A tryptophan on a β-strand, with helices rich in arginine and lysine nearby, marks the site considered here on RacP, a Streptomyces protein. The binder was a 71-residue miniprotein. All structures and outcomes below are a structural model's predictions, plausible but untested by experiment.

Target: MKPTVSADRIRVALSEARPAVLSFKQLVAATELSPSQTRRGLGILRDIAAQDHLPPLIWTLADGYRFSGDPVELEAYEQAIFKRKLNEFARLITDTIGPHAELDPEDEWVQLVLAQLNGIRAALDMLVRFRRGGTARVGR

Starting binder: SDEEDIDDLDDESKASVYHDYMEDMVEAAGGSPEMKAALELVFYLYSDIGLPARFLYNAFKAFYDSYMASQ

Here is the predicted structure of the unmutated complex.
């Protein structure tokens, strides 16, 4: 089965389930796809949804898959991604770049990478700390 | 398929796989309140703290194995 056909079955299943969300297992059951076909379909559905002007496809660990047009929900989803990226970069520094710097502290590549990663981490930290307008009044 | 299929998935799809495994474990534990509470902690650590799904799954599975051995 072509991945685009799988993606269309998933799109229909998610649209028909609204406002309910679907887990991966529920998608497999609703589409009558194999798990592998469902994962491939999900992998391209996000791009197809953008081309077709659908709300973004998101997944949350607690709830599952859905198309979301809710700005608050999308912000939380995106901030969670940025939190994980921050942790990923922190581990890269601790596990690889730090030890590399100990071996060759004057290495041009190490100096460049550390300078760039510190800038990226600062930018991601700002994004993660962002609170939607009026948060000073709401999120004390 | 196998480990290679999982490794080829993006981070979100991998997390979805690990979530389904953990839900199956909660069900196998009879819906144990202890196992449900552990899964809610995984939700928090993944979403709010941003820990990797594979790390959280490995920790959850270790807890599950210990829980089931004590039954």
């Amino acid at each position: 089965m072509k991945p685009t056909v799988s993606a269309d079955r998933i799109r229909v299943a998610l649209s028909e389930a609204r406002p309910a969300v679907l887990s991966f297992k529920q998608l497999v059951a609703a589409t009558e796809l194999s798990p592998s076909q469902t994962r491939r379909g999900l992998g391209i559905l996000r791009d197809i949804a953008a081309q077709d002007h659908l709300p973004p496809l998101i997944w949350t660990l607690a709830d599952g898959y859905r198309f979301s047009g809710d700005p608050v929900e999308l912000e939380a989803y995106e901030q969670a991604i940025f939190k994980r990226k921050l942790n990923e970069f922190a581990r890269l520094i601790t596990d690889t770049i730090g030890p590399h710097a100990e071996l060759d502290p004057e290495d041009e590549w190490v100096q460049l990478v550390l300078a760039q990663l510190n800038g990226i981490r600062a930018a991601l930290d700002m994004l993660v700390r962002f609170r939607r307008g009026g948060t000073a009044r709401v999120g004390r | 398929s196998d480990e290679e299929d999982i490794d080829d998935l993006d981070d979100e799809s991998k997390a979805s796989v690990y979530h389904d495994y953990m839900e199956d474990m909660v069900e196998a534990a009879g819906g144990s309140p202890e196992m449900k509470a552990a899964l809610e902690l995984v939700f928090y650590l993944y979403s709010d703290i941003g820990l990797p799904a594979r790390f959280l799954y490995n920790a959850f599975k270790a807890f599950y194995d210990s829980y089931m051995a004590s039954q």

Each design was built from, and compared with, the best so far, called the working design.

Glu12Arg/Tyr46Ala altered both of the binder's interface helices. Glu12 had formed a salt bridge with target Arg46, hydrogen-bonded to Tyr77 and packed against Trp59 and Tyr77, while binder Tyr46 lay against target Trp59, Leu61 and Arg84. Predicted affinity was lower, and no reliable placement emerged. Charge reversal beside an arginine and loss of an aromatic ring were both plausible causes.

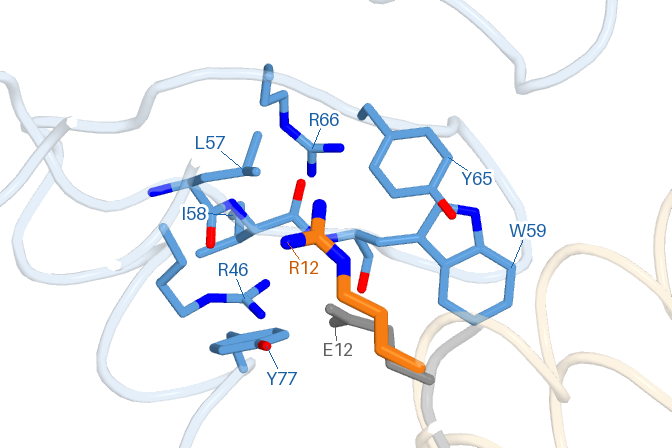
Glu12Arg overlaid on the earlier pose near target Arg46, Trp59 and Tyr77, with the old side chain gray, the new one orange and target residues blue. Only one of the repeated predictions is pictured each time, with dashes for its possible hydrogen bonds; a bond that most other predictions lack is treated as absent in the text.

Lys14Glu/His19Gly replaced a lysine with no steady contact and a histidine that packed on target Leu61 and hydrogen-bonded to its backbone. Predicted affinity was much higher, and this became the working design. Glu14 made no steady contact either, Gly19 only grazed Leu61, and Glu12 stopped packing on Tyr77. The contacts did not explain the gain.

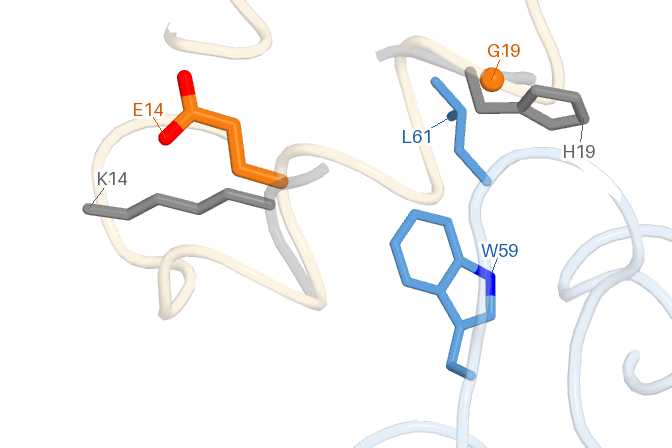
His19Gly and Lys14Glu with target Trp59 and Leu61.

Asp2Lys/Glu3Met/Glu12Ala removed acids near the binder's N-terminus. Asp2 had hydrogen-bonded to target Ser34, Glu3 had no lasting partner, and Glu12 held Arg46, Trp59 and Tyr77. A much weaker binder was expected. Its position was uncertain, perhaps because alanine cannot make Glu12's polar bonds.

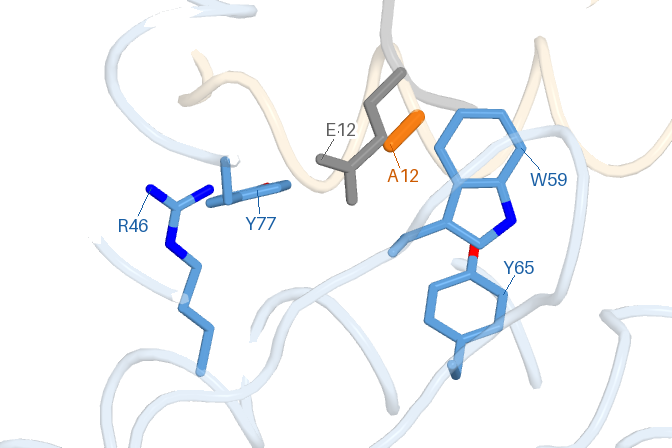
Glu12Ala with target Arg46, Trp59 and Tyr77.

Glu12His/Met22Lys changed the same glutamate and a methionine that brushed target Leu61. Predicted affinity fell steeply. No dependable pose was found; histidine can hydrogen-bond, but offers Arg46 no negative charge.

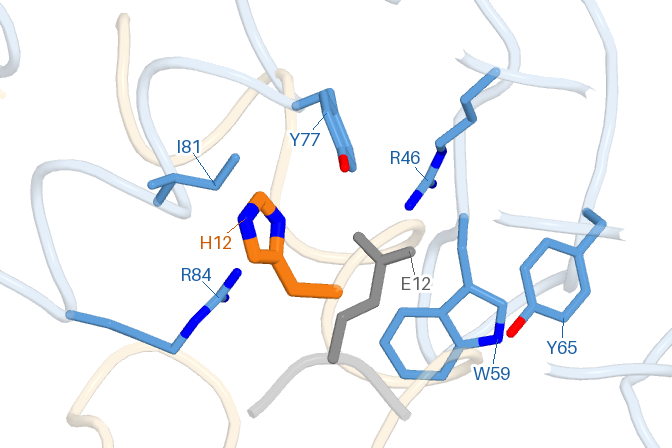
Glu12His overlaid on the earlier pose near target Arg46, Trp59 and Tyr77.

Glu12Gln/Leu51Phe/Pro52Arg combined an amide at the Arg46 salt bridge with changes in a binder loop, where Leu51 skimmed target Arg84 and Asn87 and Pro52 rested on Arg91. This was expected to be a far weaker binder, and it could not be placed confidently. Glutamine keeps glutamate's shape, which pointed to charge, although an arginine introduced near Arg91 could also have hurt.

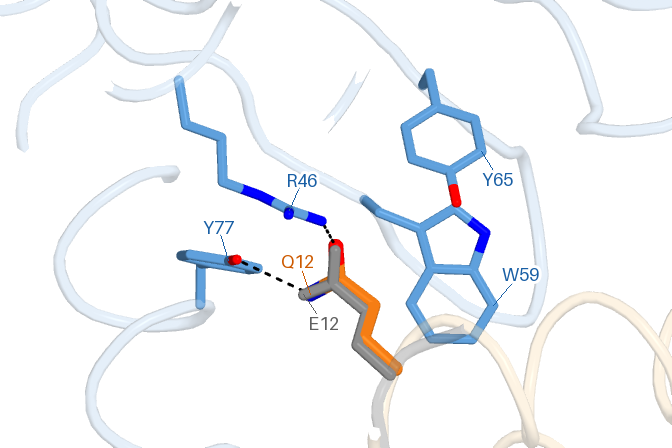
Glu12Gln with target Arg46, Trp59 and Tyr77.

In Ser16Ala/Phe43Lys/Ser47Asp, Ser16 had hydrogen-bonded to target Arg39 and packed on Trp59, Phe43 had covered Leu61 and Ala62, and Ser47 had only grazed Ala80, Lys83 and Arg84. Predicted affinity rose, and all three changes entered the working design. Ala16 and Lys43 kept the packing, while Asp47 met target Thr60 and Leu61 and hydrogen-bonded to the backbone of Leu61 and Ala62. A carboxylate suits exposed backbone NH groups, which may have outweighed the contacts lost at Arg39 and Pro35.

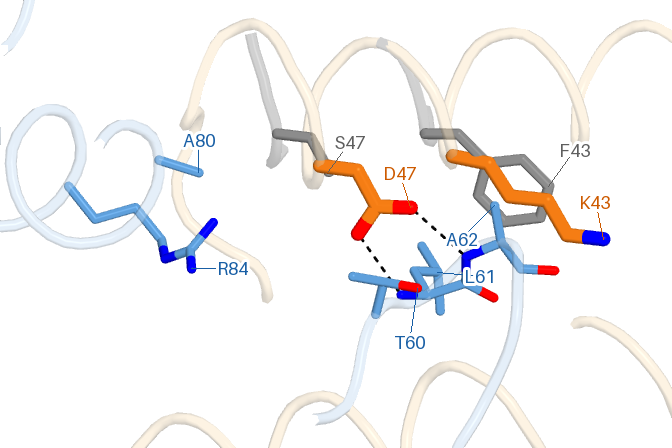
Ser47Asp and Phe43Lys with target Thr60, Leu61 and Ala62.

Glu12Pro/Asp20Arg/Gly50Phe changed the partner of target Arg46, an aspartate bonded to the backbone of Lys25, and a glycine whose backbone bonded to Asn87. Predicted affinity was far lower. In a shifted pose, Arg20 reached target Phe24, Lys25 and Pro35, and Phe50 spread over Ala80, Lys83, Arg84 and Arg140, but Pro12 kept only Trp59. The extra packing apparently could not make up for the lost polar bonds.

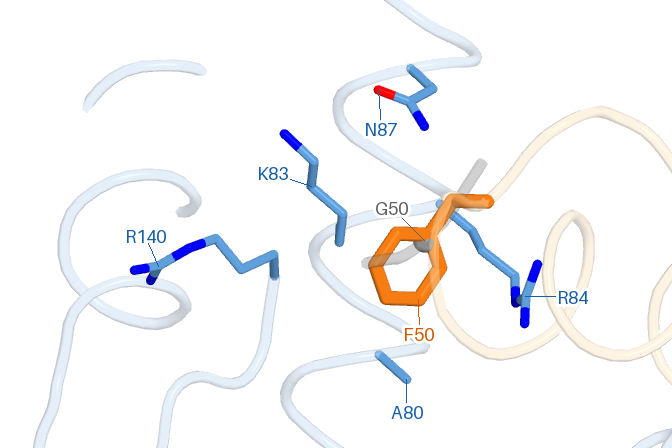
Gly50Phe with target Ala80, Lys83, Arg84 and Asn87.

Tyr46Ala/Asp47Tyr removed the ring lying on target Trp59, Leu61 and Arg84, along with the acid bonded to the Leu61–Ala62 loop. The model expected a much weaker binder and gave it no trustworthy pose. Moving the ring along by one residue probably served neither position.

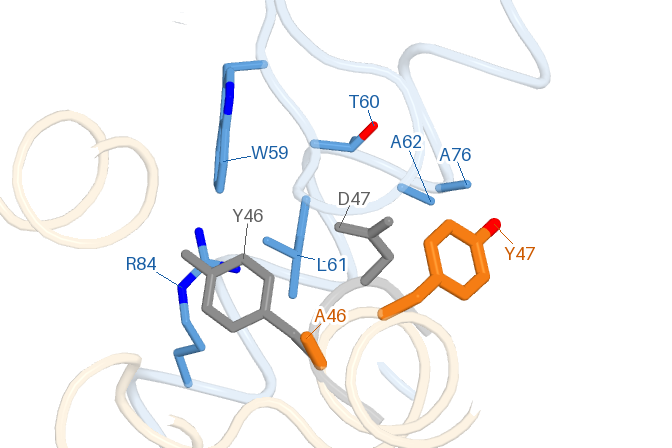
Asp47Tyr and Tyr46Ala with target Trp59, Leu61, Ala62 and Arg84.

Ser13Gln/Asp47His replaced a serine at the fringe of target Arg39 and the same loop-binding aspartate. Predicted affinity dropped sharply. Yet Gln13 packed on Arg39 and bonded to its backbone, and His47 kept the aspartate's contacts. These contacts left the drop unexplained, though losing an acid near a basic surface may have mattered.

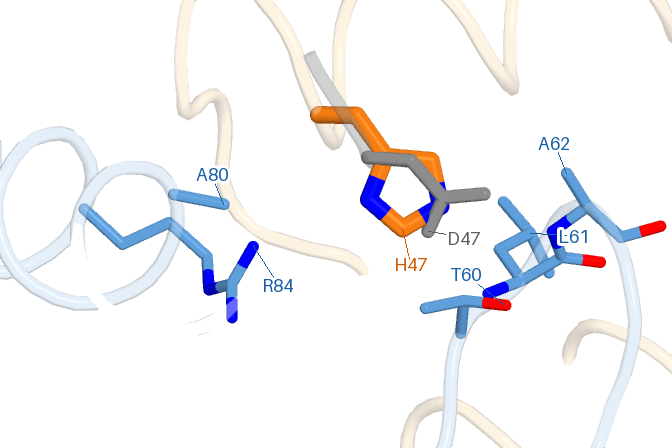
Asp47His with target Thr60, Leu61 and Ala62.

Asp11Lys/Tyr46Ile changed an acid close to the like-charged target Glu88, and the tyrosine spanning Trp59, Leu61 and Arg84. The result was expected to bind much more weakly. Lys11 hardly reached Glu88, and Ile46 retained only Leu61, suggesting that a shorter, branched side chain could not cover the ring's surface.

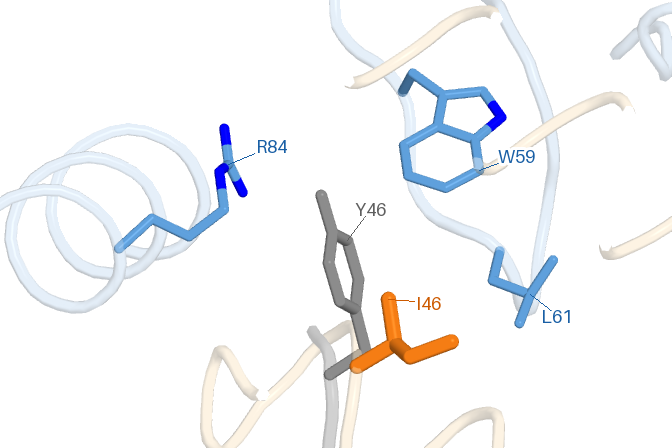
Tyr46Ile with target Trp59, Leu61 and Arg84.

Lys43Phe/Leu51Trp restored the original ring over target Leu61 and Ala62 and enlarged a leucine at the edge of Arg84 and Asn87. Predicted affinity was essentially unchanged, so the working design stayed. Phe43 packed where lysine had, and Trp51 only brushed Asn87. Position 43 seemed content with either a ring or lysine's hydrocarbon stem.

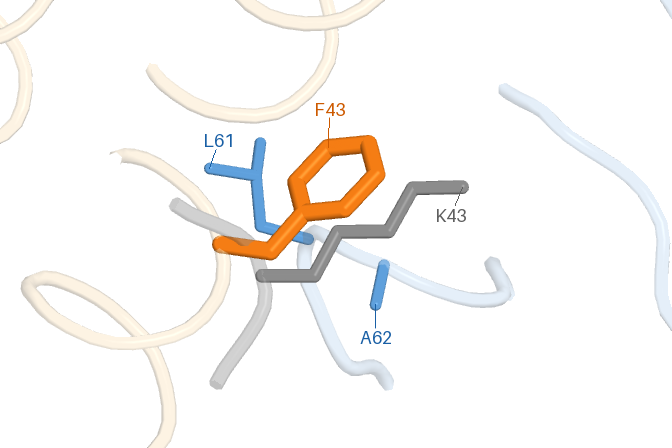
Lys43Phe with target Leu61 and Ala62.

Glu12Val/Asp47Asn neutralized the acids that engaged target Arg46 and the Leu61–Ala62 backbone. Much lower affinity was predicted, with no settled pose. Valine cannot form a salt bridge and asparagine accepts hydrogen bonds less strongly than aspartate, so either could have been responsible.

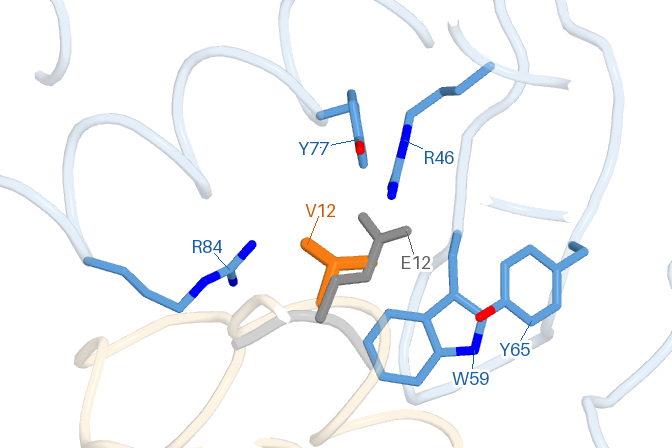
Glu12Val with target Arg46, Trp59 and Tyr77.

Ala15Lys/Gly50Gln enlarged an alanine against target Trp59 and the loop glycine bonded to Asn87. A far weaker binder was expected. The pose was unresolved; lysine may have crowded the tryptophan, or the loop may have needed glycine's flexibility.

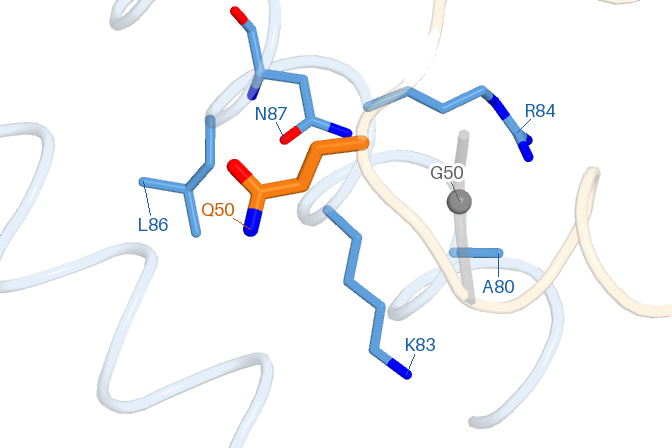
Gly50Gln overlaid on the earlier pose near target Lys83, Arg84 and Asn87.

Glu12Arg/Asp24Gly changed the binder's salt-bridge partners for target Arg46 and Lys25. Predicted affinity was much lower, and the binder had no convincing placement. Lost charge pairing was the likely reason, and glycine may also have loosened the helix.

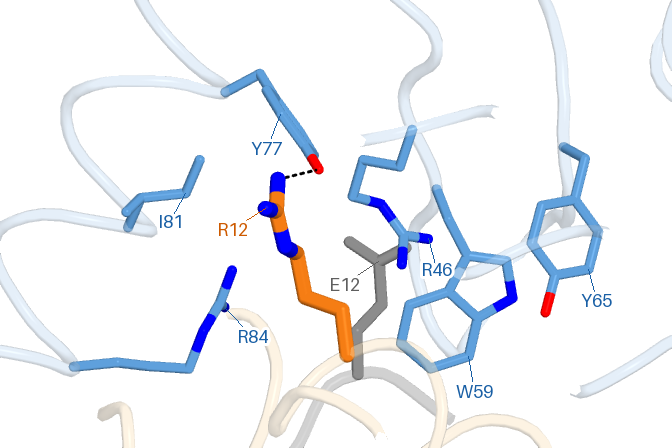
Glu12Arg with target Arg46, Trp59 and Tyr77.

Asp20Trp/Ile49Arg replaced the aspartate that packed on target Lys25 and bonded to its backbone, and an isoleucine just brushing Lys83. This was expected to be a stronger binder and became the working design. Trp20 covered target Phe24, Lys25, Val28 and Pro35, and Arg49's backbone bonded to Asn87. Burying that largely nonpolar patch probably helped, though neither change was tested alone.

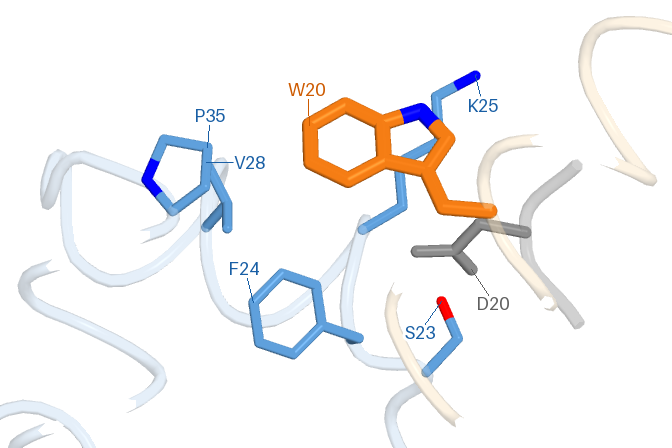
Asp20Trp with target Phe24, Lys25, Val28 and Pro35.

Leu9Glu/Trp20Glu/Asp48Asn changed a leucine lying on target Arg39 and Arg40, the new tryptophan, and an aspartate whose backbone bonded to Lys83. Predicted affinity went down. The pose shifted, Glu9 found no steady partner and Glu20 kept only Phe24 and Lys25, while Asn48 preserved the backbone bond. Added negative charge seemed a poor substitute for hydrophobic packing.

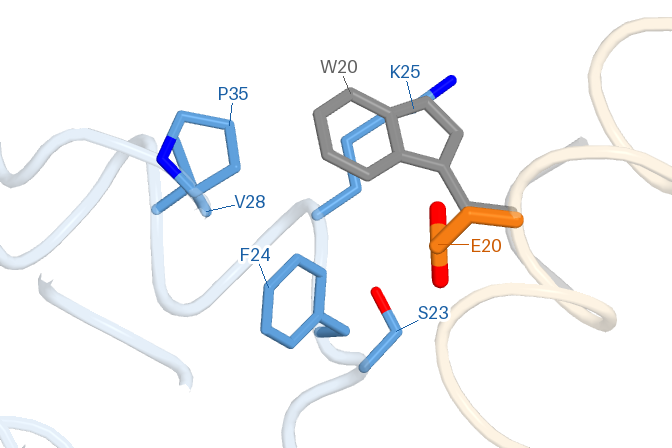
Trp20Glu with target Phe24, Lys25, Val28 and Pro35.

Ala16Ile/Glu27Asp altered an alanine nestled among target Phe24, Trp59 and Tyr65, and a glutamate barely reaching Lys25. Predicted affinity came out far lower. Asp27 gained a salt bridge to Lys25, but Ile16 lost Tyr65, and binder Leu9, Asp10 and Glu12 also shed contacts. Isoleucine was probably too bulky for the space between the rings.

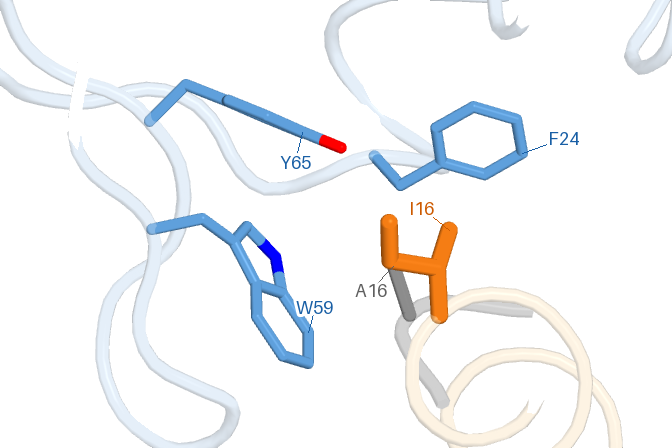
Ala16Ile with target Phe24, Trp59 and Tyr65.

Leu9Tyr/Tyr46Asp changed the leucine on target Arg39 and Arg40 and the tyrosine on Trp59, Leu61 and Arg84. It was expected to be a much weaker binder. Tyr9 added hydrogen bonds to target Ser36 and Arg40, and Asp46 formed a salt bridge with Arg84, but it lost Trp59, and neighboring Asp47 let go of Thr60 and Leu61. The ring may have been positioning that stretch of helix.

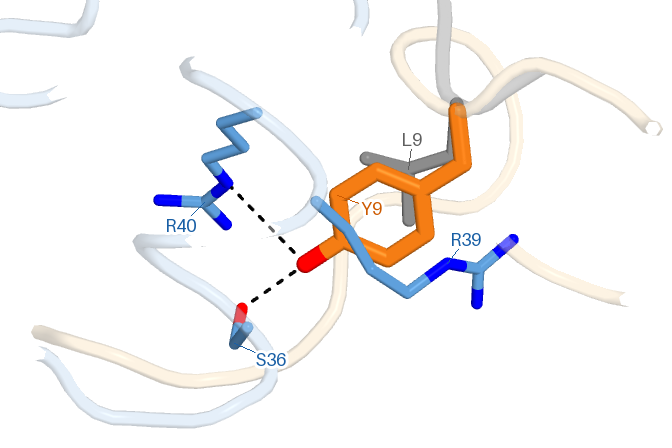
Leu9Tyr with target Ser36, Arg39 and Arg40.

The best design overall carried Lys14Glu/Ser16Ala/His19Gly/Asp20Trp/Phe43Lys/Ser47Asp/Ile49Arg. Its predicted affinity was much higher than at the start, and its interface was modelled with confidence.

Final binder: SDEEDIDDLDDESEAAVYGWYMEDMVEAAGGSPEMKAALELVKYLYDDRGLPARFLYNAFKAFYDSYMASQ

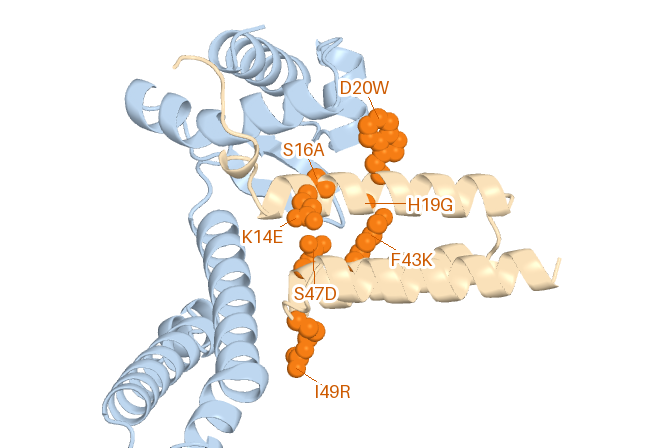
The whole final complex, with the target pale blue, the binder pale orange and side chains differing from the start as orange spheres.

Because changes always came in groups, the lessons for single positions were inferences. The predictions favored a binder that surrounded target Trp59 with small side chains at positions 15 and 16 and a tyrosine at 46. They favored glutamate at 12 for target Arg46 and Tyr77, aspartate at 47 for the Leu61–Ala62 backbone, and a large aromatic at 20 for the patch of Phe24, Val28 and Pro35. At the edges, the preferred designs kept binder Leu9 on Arg39 and Arg40, Asp24 beside Lys25 and Gly50 at Asn87, while position 43 accepted lysine or phenylalanine. The predictions argued against removing the acids at 12 and 47, adding bulk beside Trp59, and trading broad packing for a new charge, even one that formed a salt bridge.